The starting design was an antibody Fv seated against a helical face of restriction endonuclease subunit S from Cyanophyceae. All structures and outcomes described here were computed, not measured.

Target sequence: MALPSNFDDLLNQIGIELNELNSILSQSIKIVRERINLFPENIILMQIYSTLNNYALFAQNTQRRTQEAIEYLANSENISEENIREFGEDLSEQLGRIIEAKIVVNTIRNRLEK

Starting design: VH: QVQLVQSGAEVKKPGASVKVSCKASGYTFTDYLMHWVRQAPGQGLEWMGRIYPRTGYTKYAPRLQDRVTMTRDTSTSTVYMELSSLRSEDTAVYYCARSKLSNPSLDYWGQGTTVTVSS VL: DVVMTQSPLSLPVTLGQPASISCKSSQSLLFLDLVNLLNWFQQRPGQSPRRLIYEASDLASGVPDRFSGSGSGTDFTLKISRVEAEDVGVYYCMQSYQLPFTFGQGTRLEIK

Predicted starting complex, target first:
């Protein structure tokens, strides 16, 4: 029923990184949408907008999958040592993808603010 | 003032491992990426990898991936680079260097650590 | 890996004269049509590298304005408008567009 305690740190890190990613995405999407309203024929703004929305979908899907995995493990009575190891590896991979996304979106946001 | 202070010179034999430290000060350690770059005598620069200190997440150059390990201690604001199975061609000066997440440019560099691998 | 090619590899210059260093990448460094992820570093004899230019043309803090960077895509240039004695050293370009980050071979600037 209970999740192993070593996952709490990893899940907390995922939560922190996703919150930061979502904050940067929301700010960046707002800026781009306002500029598209001013310059509706700018193809570069539309490309940036599409890129940011793809990252927003990624963040949403990652949050959903993480929550579903937590619920699955919390409701499972027979969690093998192998399953625990595989779950930890999957969480670590997701955290890596979130960090890489955050780097990309930070680069975009930094340029937009110039 | 941003400062990156590295551990002292090392002399190692082939097959050994070396662990170099880089202590950061003057900024929020967990908000920036830390990179390692090396320079063999009389030669150019080679990027080895980077670590995100907040989480410990690493990416390594494929050439070194099987021999390099980067870690950090957030309580001392220190990153470590360990290179195993040393060869004579690993003789180099090893630098730590920082970057922002938003700008993947190496804005501050440590003083360098000389590692000599000789029989 | 992105290959970075510098020219010339050796650059003797008379004090007070301009200097120009070329850096070419094997692929475009223009990220999302927004920014060129190309950096320039100076390494004086016996010292660590020092950042001069980032994003192809942005001058790093504390770097004299006689240094400038230009170019886009695959072709980049570092210029020194008037070479001074303290400019002696090796200059490297580096792409930070994709991992692994890669450097040019270096250009040794000397006063003749």

Binder residues carry H: for the heavy chain or L: for the light chain, and unprefixed residues belong to the target. Numbering is sequential along each chain, not by an antibody scheme.

CDR-H2 gathered around the target's Ile99 and formed salt bridges with Glu17, Glu20 and Glu100, while CDR-H3 rested on Asn106 and Asn110. CDR-L1 covered a hydrophobic patch that included Ile44, Ile48 and Ile108, and two acidic residues of CDR-L2 paired with Arg111 and Lys114. Each candidate was built on and compared with the reference, the best design up to that point.

## Candidate 1

H:p.Tyr52Gln was combined with H:p.Arg54Asn. The tyrosine had lain against Ile99 and hydrogen-bonded to Lys102, and the arginine had formed salt bridges with Glu17 and Glu20, close to the like charge of Lys102.

Predicted binding went down sharply. The variant could not be placed reliably on the target, so its contacts were unknown. Removing an aromatic ring and a paired charge together probably left CDR-H2 poorly anchored.

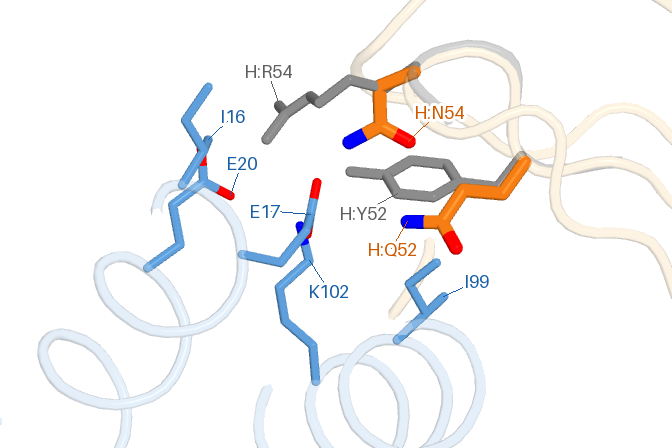
H:p.Tyr52Gln and H:p.Arg54Asn laid onto the starting pose, with old side chains gray, new ones orange and target residues, including Glu17, Glu20, Ile99 and Lys102, blue. These views use one predicted model apiece and draw its polar contacts as dashes; the text goes by what most predictions agree on, which may be fewer bonds.

## Candidate 2

H:p.Asn103Val replaced a CDR-H3 asparagine that had made no lasting contact with the target.

What this substitution did to predicted binding was improve it, and the candidate became the reference. The valine only grazed Asn110, but H:Leu101 now met Ile103 and L:Val35 met Arg111. The benefit may have been indirect, with the β-branched side chain favoring a loop shape that seated other residues better.

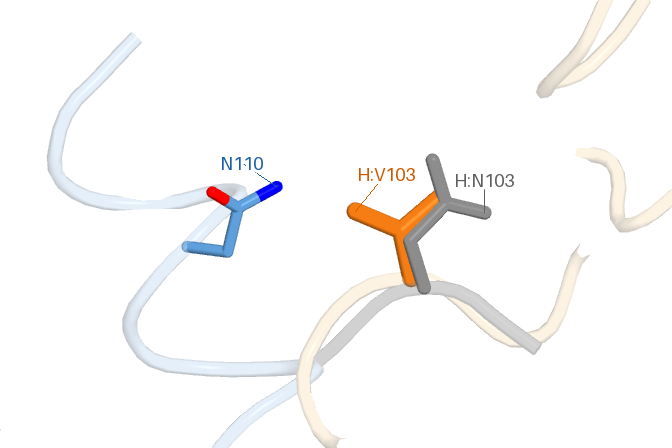
H:p.Asn103Val beside the target's Asn110.

## Candidate 3

L:p.Asp33Ser came with L:p.Tyr97Leu. The aspartate had rested against Ile44, while the tyrosine, in CDR-L3, had no consistent target partner.

In terms of modelled binding, the pair was an improvement over the reference, and both were carried forward. The serine stayed on Ile44, and the leucine remained unengaged. Elsewhere, H:Leu33 reached Ile103 and L:Phe31 reached Ile108. Taking a charge away from a hydrophobic surface plausibly helped, although neither substitution was tested alone.

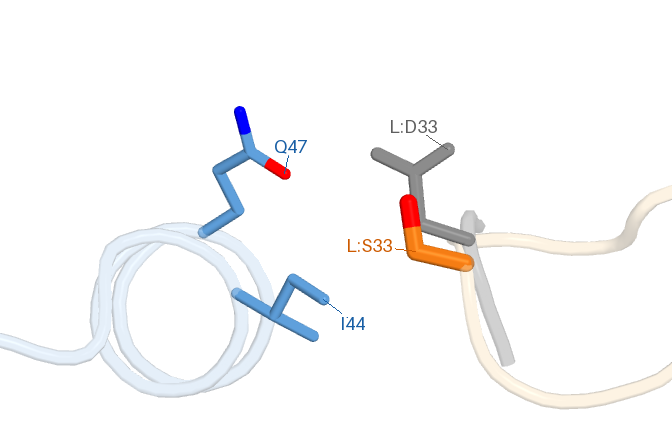
L:p.Asp33Ser with the target's Ile44 and Gln47.

## Candidate 4

L:p.Leu29Val and L:p.Phe31Leu both shrank CDR-L1 side chains. L:Leu29 had no stable target contact, whereas L:Phe31 had covered Val104, Thr107 and Ile108.

The variant outperformed the reference in predicted binding and took its place. L:Val29 stayed out of the interface and L:Leu31 kept only Thr107. However, H:Pro104 gained Thr107, L:Leu32 gained Thr51, and L:Asp58 added a salt bridge to Arg111. The smaller pair may have let surrounding loops settle closer.

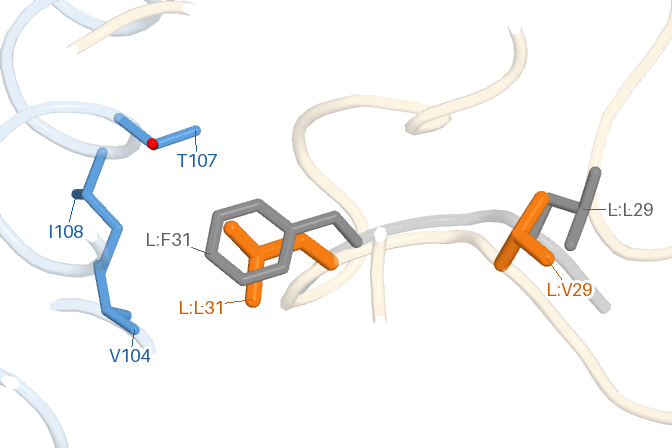
L:p.Leu29Val and L:p.Phe31Leu with the target's Val104, Thr107 and Ile108.

## Candidate 5

L:p.Leu34Ile was paired with L:p.Leu37Trp. L:Leu34 had nestled among Ile48, Ile108 and Arg111, with a backbone hydrogen bond to the last, and L:Leu37 had touched Thr107.

For this binder, the pair hindered computed binding. The isoleucine kept its other contacts but lost Ile108, while the tryptophan stayed on Thr107. L:Leu31 left Thr107, and L:Asp58 lost its bridge to Arg111. Altered branching, added bulk or both probably disturbed a close fit.

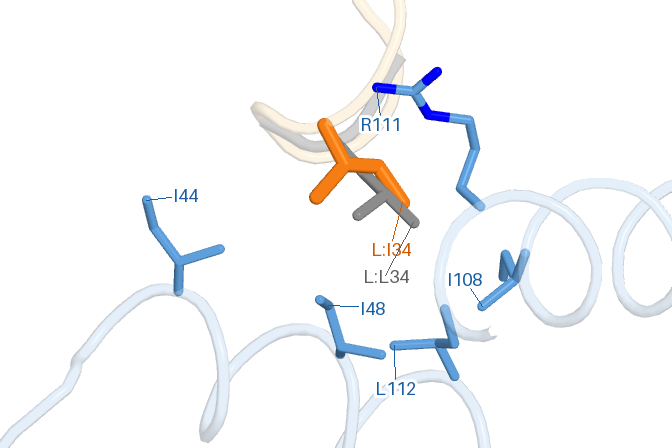
L:p.Leu34Ile among the target's Ile48, Ile108 and Arg111.

## Candidate 6

H:p.Arg54His and H:p.Thr55Tyr changed adjacent CDR-H2 residues. The arginine had paired with Glu17 and Glu20, and the threonine had lain against Gln13, Glu17 and Ile99.

Predicted binding went down. The new tyrosine kept the threonine's partners, added Leu95 and hydrogen-bonded to Glu17, but the histidine held nothing steadily. H:Tyr52 also lost its bond to Lys102, and H:Leu33 left Ile103. Histidine is mostly uncharged at neutral pH, and extra packing apparently could not replace the salt bridges.

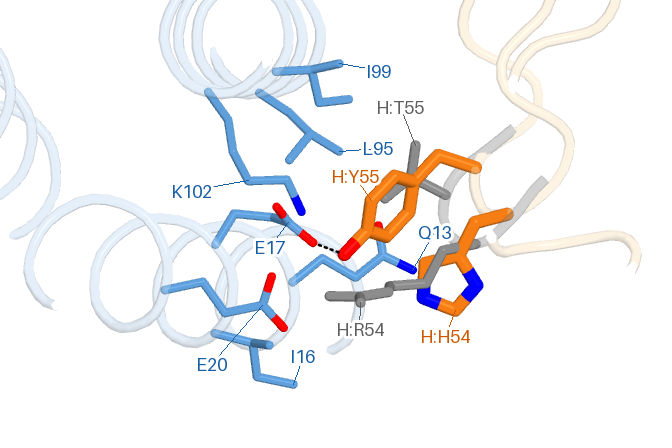
H:p.Arg54His and H:p.Thr55Tyr with the target's Gln13, Glu17, Glu20, Leu95 and Ile99.

## Candidate 7

H:p.Thr55Val accompanied H:p.Pro104Gln. The threonine had contacted Gln13, Glu17 and Ile99, and the proline had sat on Thr107.

The pair did essentially nothing to predicted binding, so the reference stood. The valine lay against Gln13 and Leu95, and the glutamine just brushed Ile103. Valine is close to threonine in shape, and both positions seemed to allow some variation, unless opposing effects cancelled.

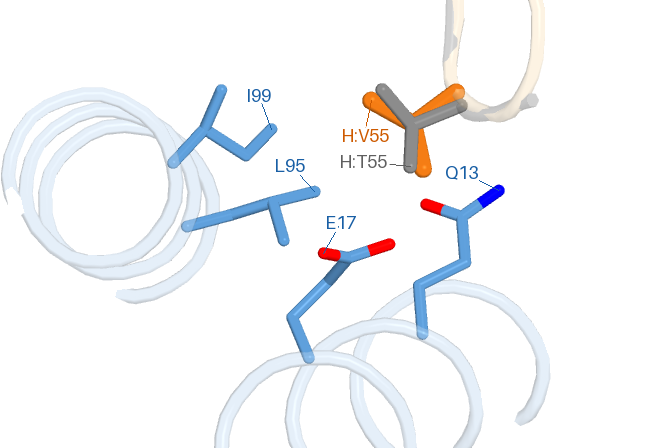
H:p.Thr55Val with the target's Gln13, Glu17, Leu95 and Ile99.

## Candidate 8

L:p.Leu31Val was joined by L:p.Leu34Tyr. The first leucine had touched Thr107, and the second Ile48, Ile108 and Arg111.

In terms of computed binding, this was a large step backward. The tyrosine kept Ile48 and Arg111 and hydrogen-bonded to the backbone of Arg111 and Leu112, but gave up Ile108. The valine lost Thr107, H:Leu101 left Ile103, and L:Ser33 left Ile44. The lost packing likely outweighed the added polar contacts.

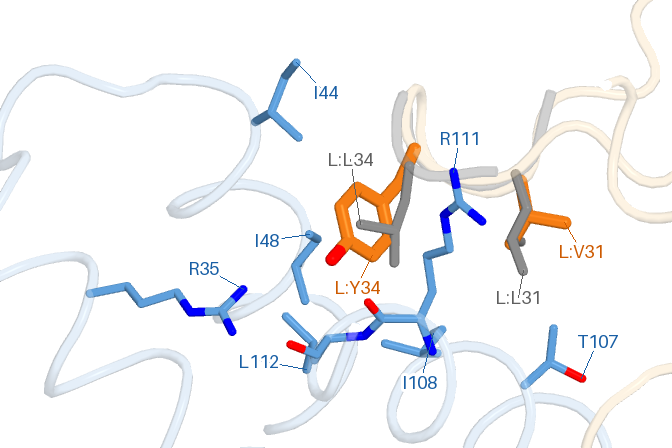
L:p.Leu31Val and L:p.Leu34Tyr with the target's Ile48, Thr107, Ile108, Arg111 and Leu112.

## Candidate 9

H:p.Tyr52Lys came with H:p.Lys59Arg. The tyrosine had engaged Ile99 and Lys102, while H:Lys59 had only skimmed Glu100.

The variant underperformed the reference in predicted binding by a wide margin. H:Lys52 still touched Ile99 and formed a salt bridge with Glu17, and H:Arg59 formed one with Glu100. Yet H:Arg54 lost Glu17, and H:Leu33 and H:Pro104 lost their packing. The new lysine probably competed for an acid that was already paired, while placing positive charge beside Lys102.

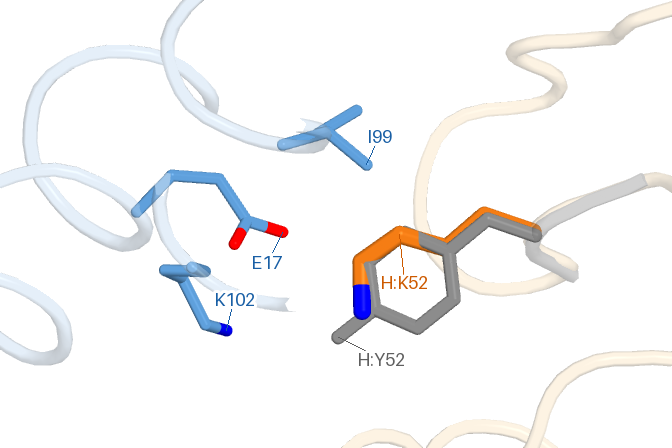
H:p.Tyr52Lys with the target's Glu17, Ile99 and Lys102.

## Candidate 10

H:p.Tyr52Phe was combined with H:p.Leu101Ile. The tyrosine had rested on Ile99 and hydrogen-bonded to Lys102, and the leucine had met Ile103.

For this binder, the pair was predicted to hinder binding. Phenylalanine preserved the Ile99 contact but lacked the hydroxyl for Lys102, whereas isoleucine kept Ile103 and added Asn106. The missing hydrogen bond was the likelier cause, though the two effects were not separated.

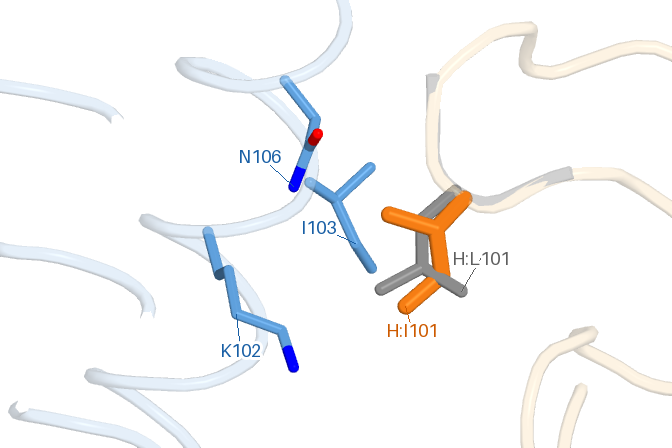
H:p.Leu101Ile with the target's Lys102, Ile103 and Asn106.

## Candidate 11

H:p.Arg54Trp and H:p.Thr55Ser replaced the arginine that bridged Glu17 and Glu20 and the threonine that touched Gln13, Glu17 and Ile99.

Modelled binding fell. The tryptophan made only glancing contact with Gln13, Ile16 and Glu17, as did the serine with Gln13 and Ile99, and H:Leu101 slipped off Ile103. A large neutral ring seemed a poor match for the glutamates, and the smaller serine offered less surface for packing.

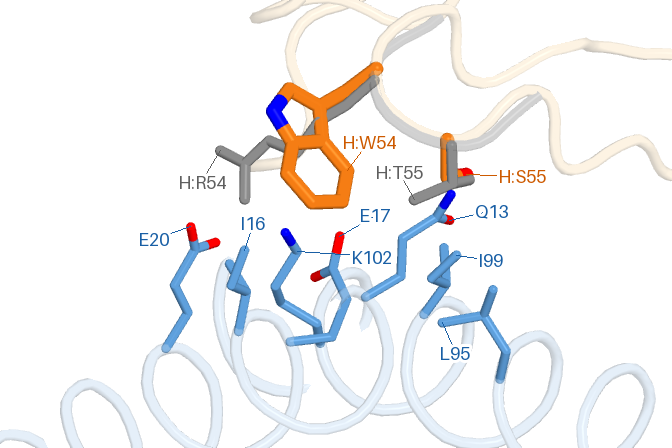
H:p.Arg54Trp and H:p.Thr55Ser with the target's Gln13, Ile16, Glu17, Glu20 and Ile99.

## Candidate 12

H:p.Arg54Leu was paired with H:p.Pro104Tyr. The arginine had held Glu17 and Glu20, and the proline had leaned on Thr107.

What the variant did to predicted binding was reduce it greatly. The leucine scarcely reached Gln13 and Glu17. The tyrosine settled on Ile103, and H:Leu101 gained contacts with Lys102, Asn106 and Thr107. Losing the charge probably hurt again, and removing the proline may also have loosened CDR-H3.

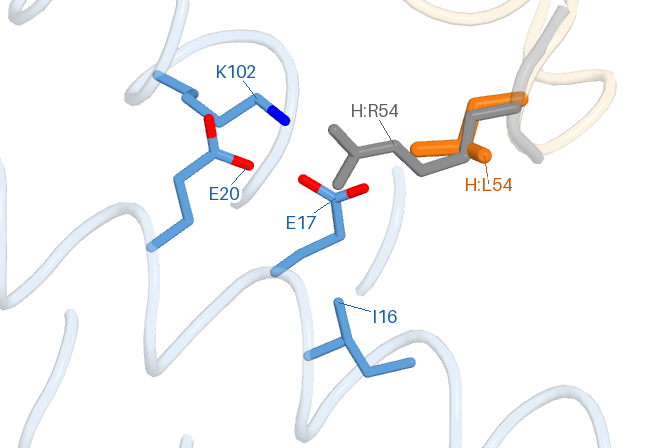
H:p.Arg54Leu with the target's Ile16, Glu17, Glu20 and Lys102.

## Candidate 13

H:p.Arg50Gly, made alone, replaced the arginine that formed a salt bridge with Glu100.

In terms of predicted binding, it was a step backward. The glycine made no lasting target contact, and no other contacts changed. This pointed fairly directly to the value of the salt bridge, although glycine can also make a backbone more flexible.

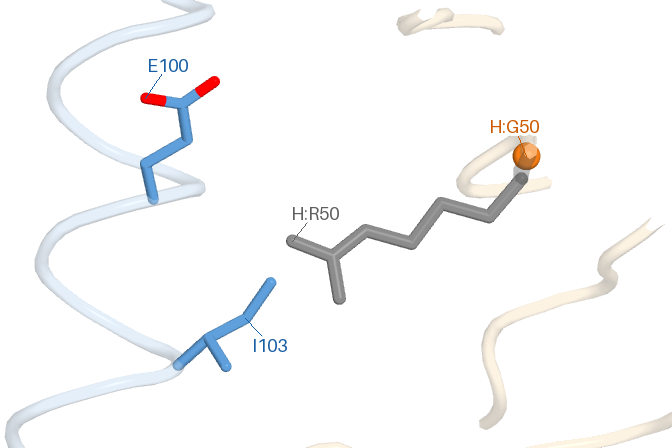
H:p.Arg50Gly with the target's Glu100 and Ile103.

## Candidate 14

H:p.Ser102Gln lengthened a CDR-H3 side chain that had rested on Asn106 and Asn110.

The variant's computed binding paralleled that of the reference, which was retained. The glutamine kept both partners and added a backbone hydrogen bond to Thr107. Any benefit may have been offset by the cost of ordering a longer side chain.

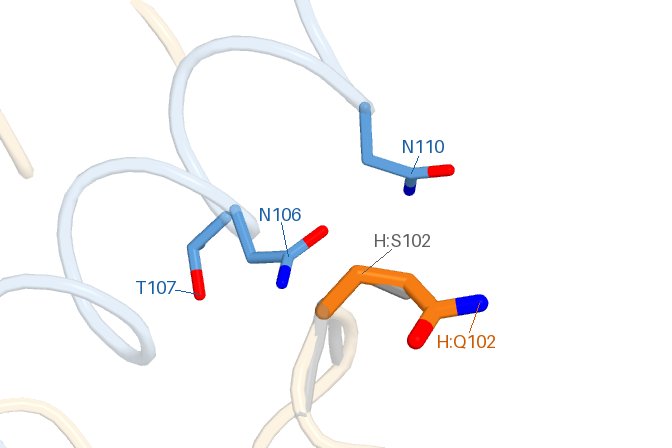
H:p.Ser102Gln with the target's Asn106, Thr107 and Asn110.

## Candidate 15

H:p.Arg54Lys accompanied H:p.Thr55Val. The arginine had paired with Glu17 and Glu20, beside the threonine on Gln13, Glu17 and Ile99.

For this binder, the pair was predicted to be binding-neutral, and it was not carried forward. The lysine preserved both salt bridges, the valine kept only Gln13, and L:Leu34 gained Leu112. Set against the other replacements of H:Arg54, this suggested that positive charge mattered more than arginine itself.

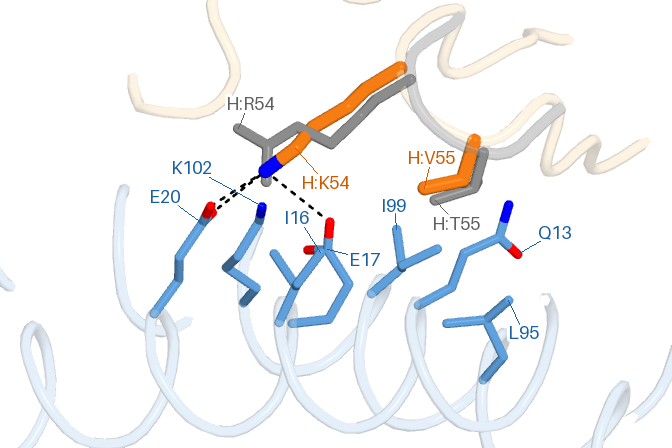
H:p.Arg54Lys and H:p.Thr55Val with the target's Gln13, Glu17, Glu20 and Ile99.

## Candidate 16

H:p.Tyr57Phe came with the framework substitution L:p.Tyr54Trp. H:Tyr57 had lain across Gly96, Ile99 and Glu100, hydrogen-bonding to the glutamate, and L:Tyr54 had grazed Lys114.

Predicted binding went down. The phenylalanine kept the packing without the hydrogen bond, and the tryptophan merely brushed Asn110. The lost hydroxyl was a plausible cause, though the bulkier framework residue could have contributed.

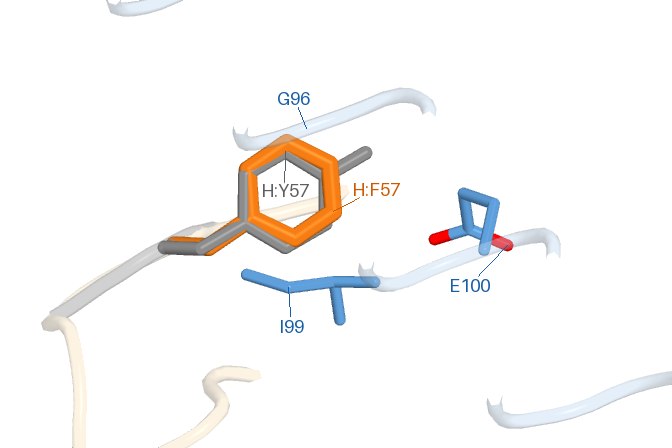
H:p.Tyr57Phe with the target's Gly96, Ile99 and Glu100.

## The resulting design

Candidate 4 was the best overall, carrying H:p.Asn103Val, L:p.Leu29Val, L:p.Phe31Leu, L:p.Asp33Ser and L:p.Tyr97Leu. Its predicted binding was far better than that of the starting design, and its interface was modelled with confidence.

Final design: VH: QVQLVQSGAEVKKPGASVKVSCKASGYTFTDYLMHWVRQAPGQGLEWMGRIYPRTGYTKYAPRLQDRVTMTRDTSTSTVYMELSSLRSEDTAVYYCARSKLSVPSLDYWGQGTTVTVSS VL: DVVMTQSPLSLPVTLGQPASISCKSSQSVLLLSLVNLLNWFQQRPGQSPRRLIYEASDLASGVPDRFSGSGSGTDFTLKISRVEAEDVGVYYCMQSLQLPFTFGQGTRLEIK

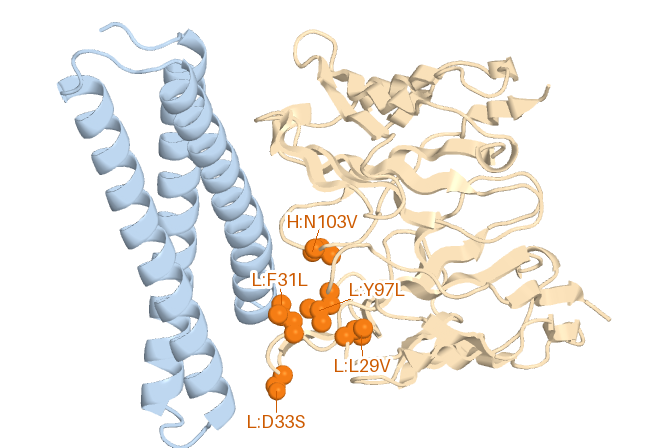
The whole final complex, with the target pale blue, the binder pale orange and side chains that differ from the start as orange spheres.

## What the predictions favored

In CDR-H2, the predictions favored positive charges facing the target's acids: H:Arg50 for Glu100, and arginine or lysine at H:54 for Glu17 and Glu20. They also favored tyrosines at H:52 and H:57, which packed against Ile99 while hydrogen-bonding to Lys102 and Glu100, respectively.

In the light chain, the preferred arrangement had leucines at L:31, L:32, L:34 and L:37 over Ile48, Thr107 and Ile108, with a small, uncharged L:33 beside Ile44. L:Glu55 and L:Asp58, never varied, complemented Arg111 and Lys114. In CDR-H3, valine was preferred to asparagine at H:103, while H:102 accepted serine or glutamine.

Most substitutions came in pairs, so many of these preferences remained inferences. Within that limit, the predictions argued against neutral residues at H:50 or H:54, removing either tyrosine hydroxyl, a positive charge at H:52, and replacements at L:34 that gave up Ile108, even when new contacts appeared in exchange.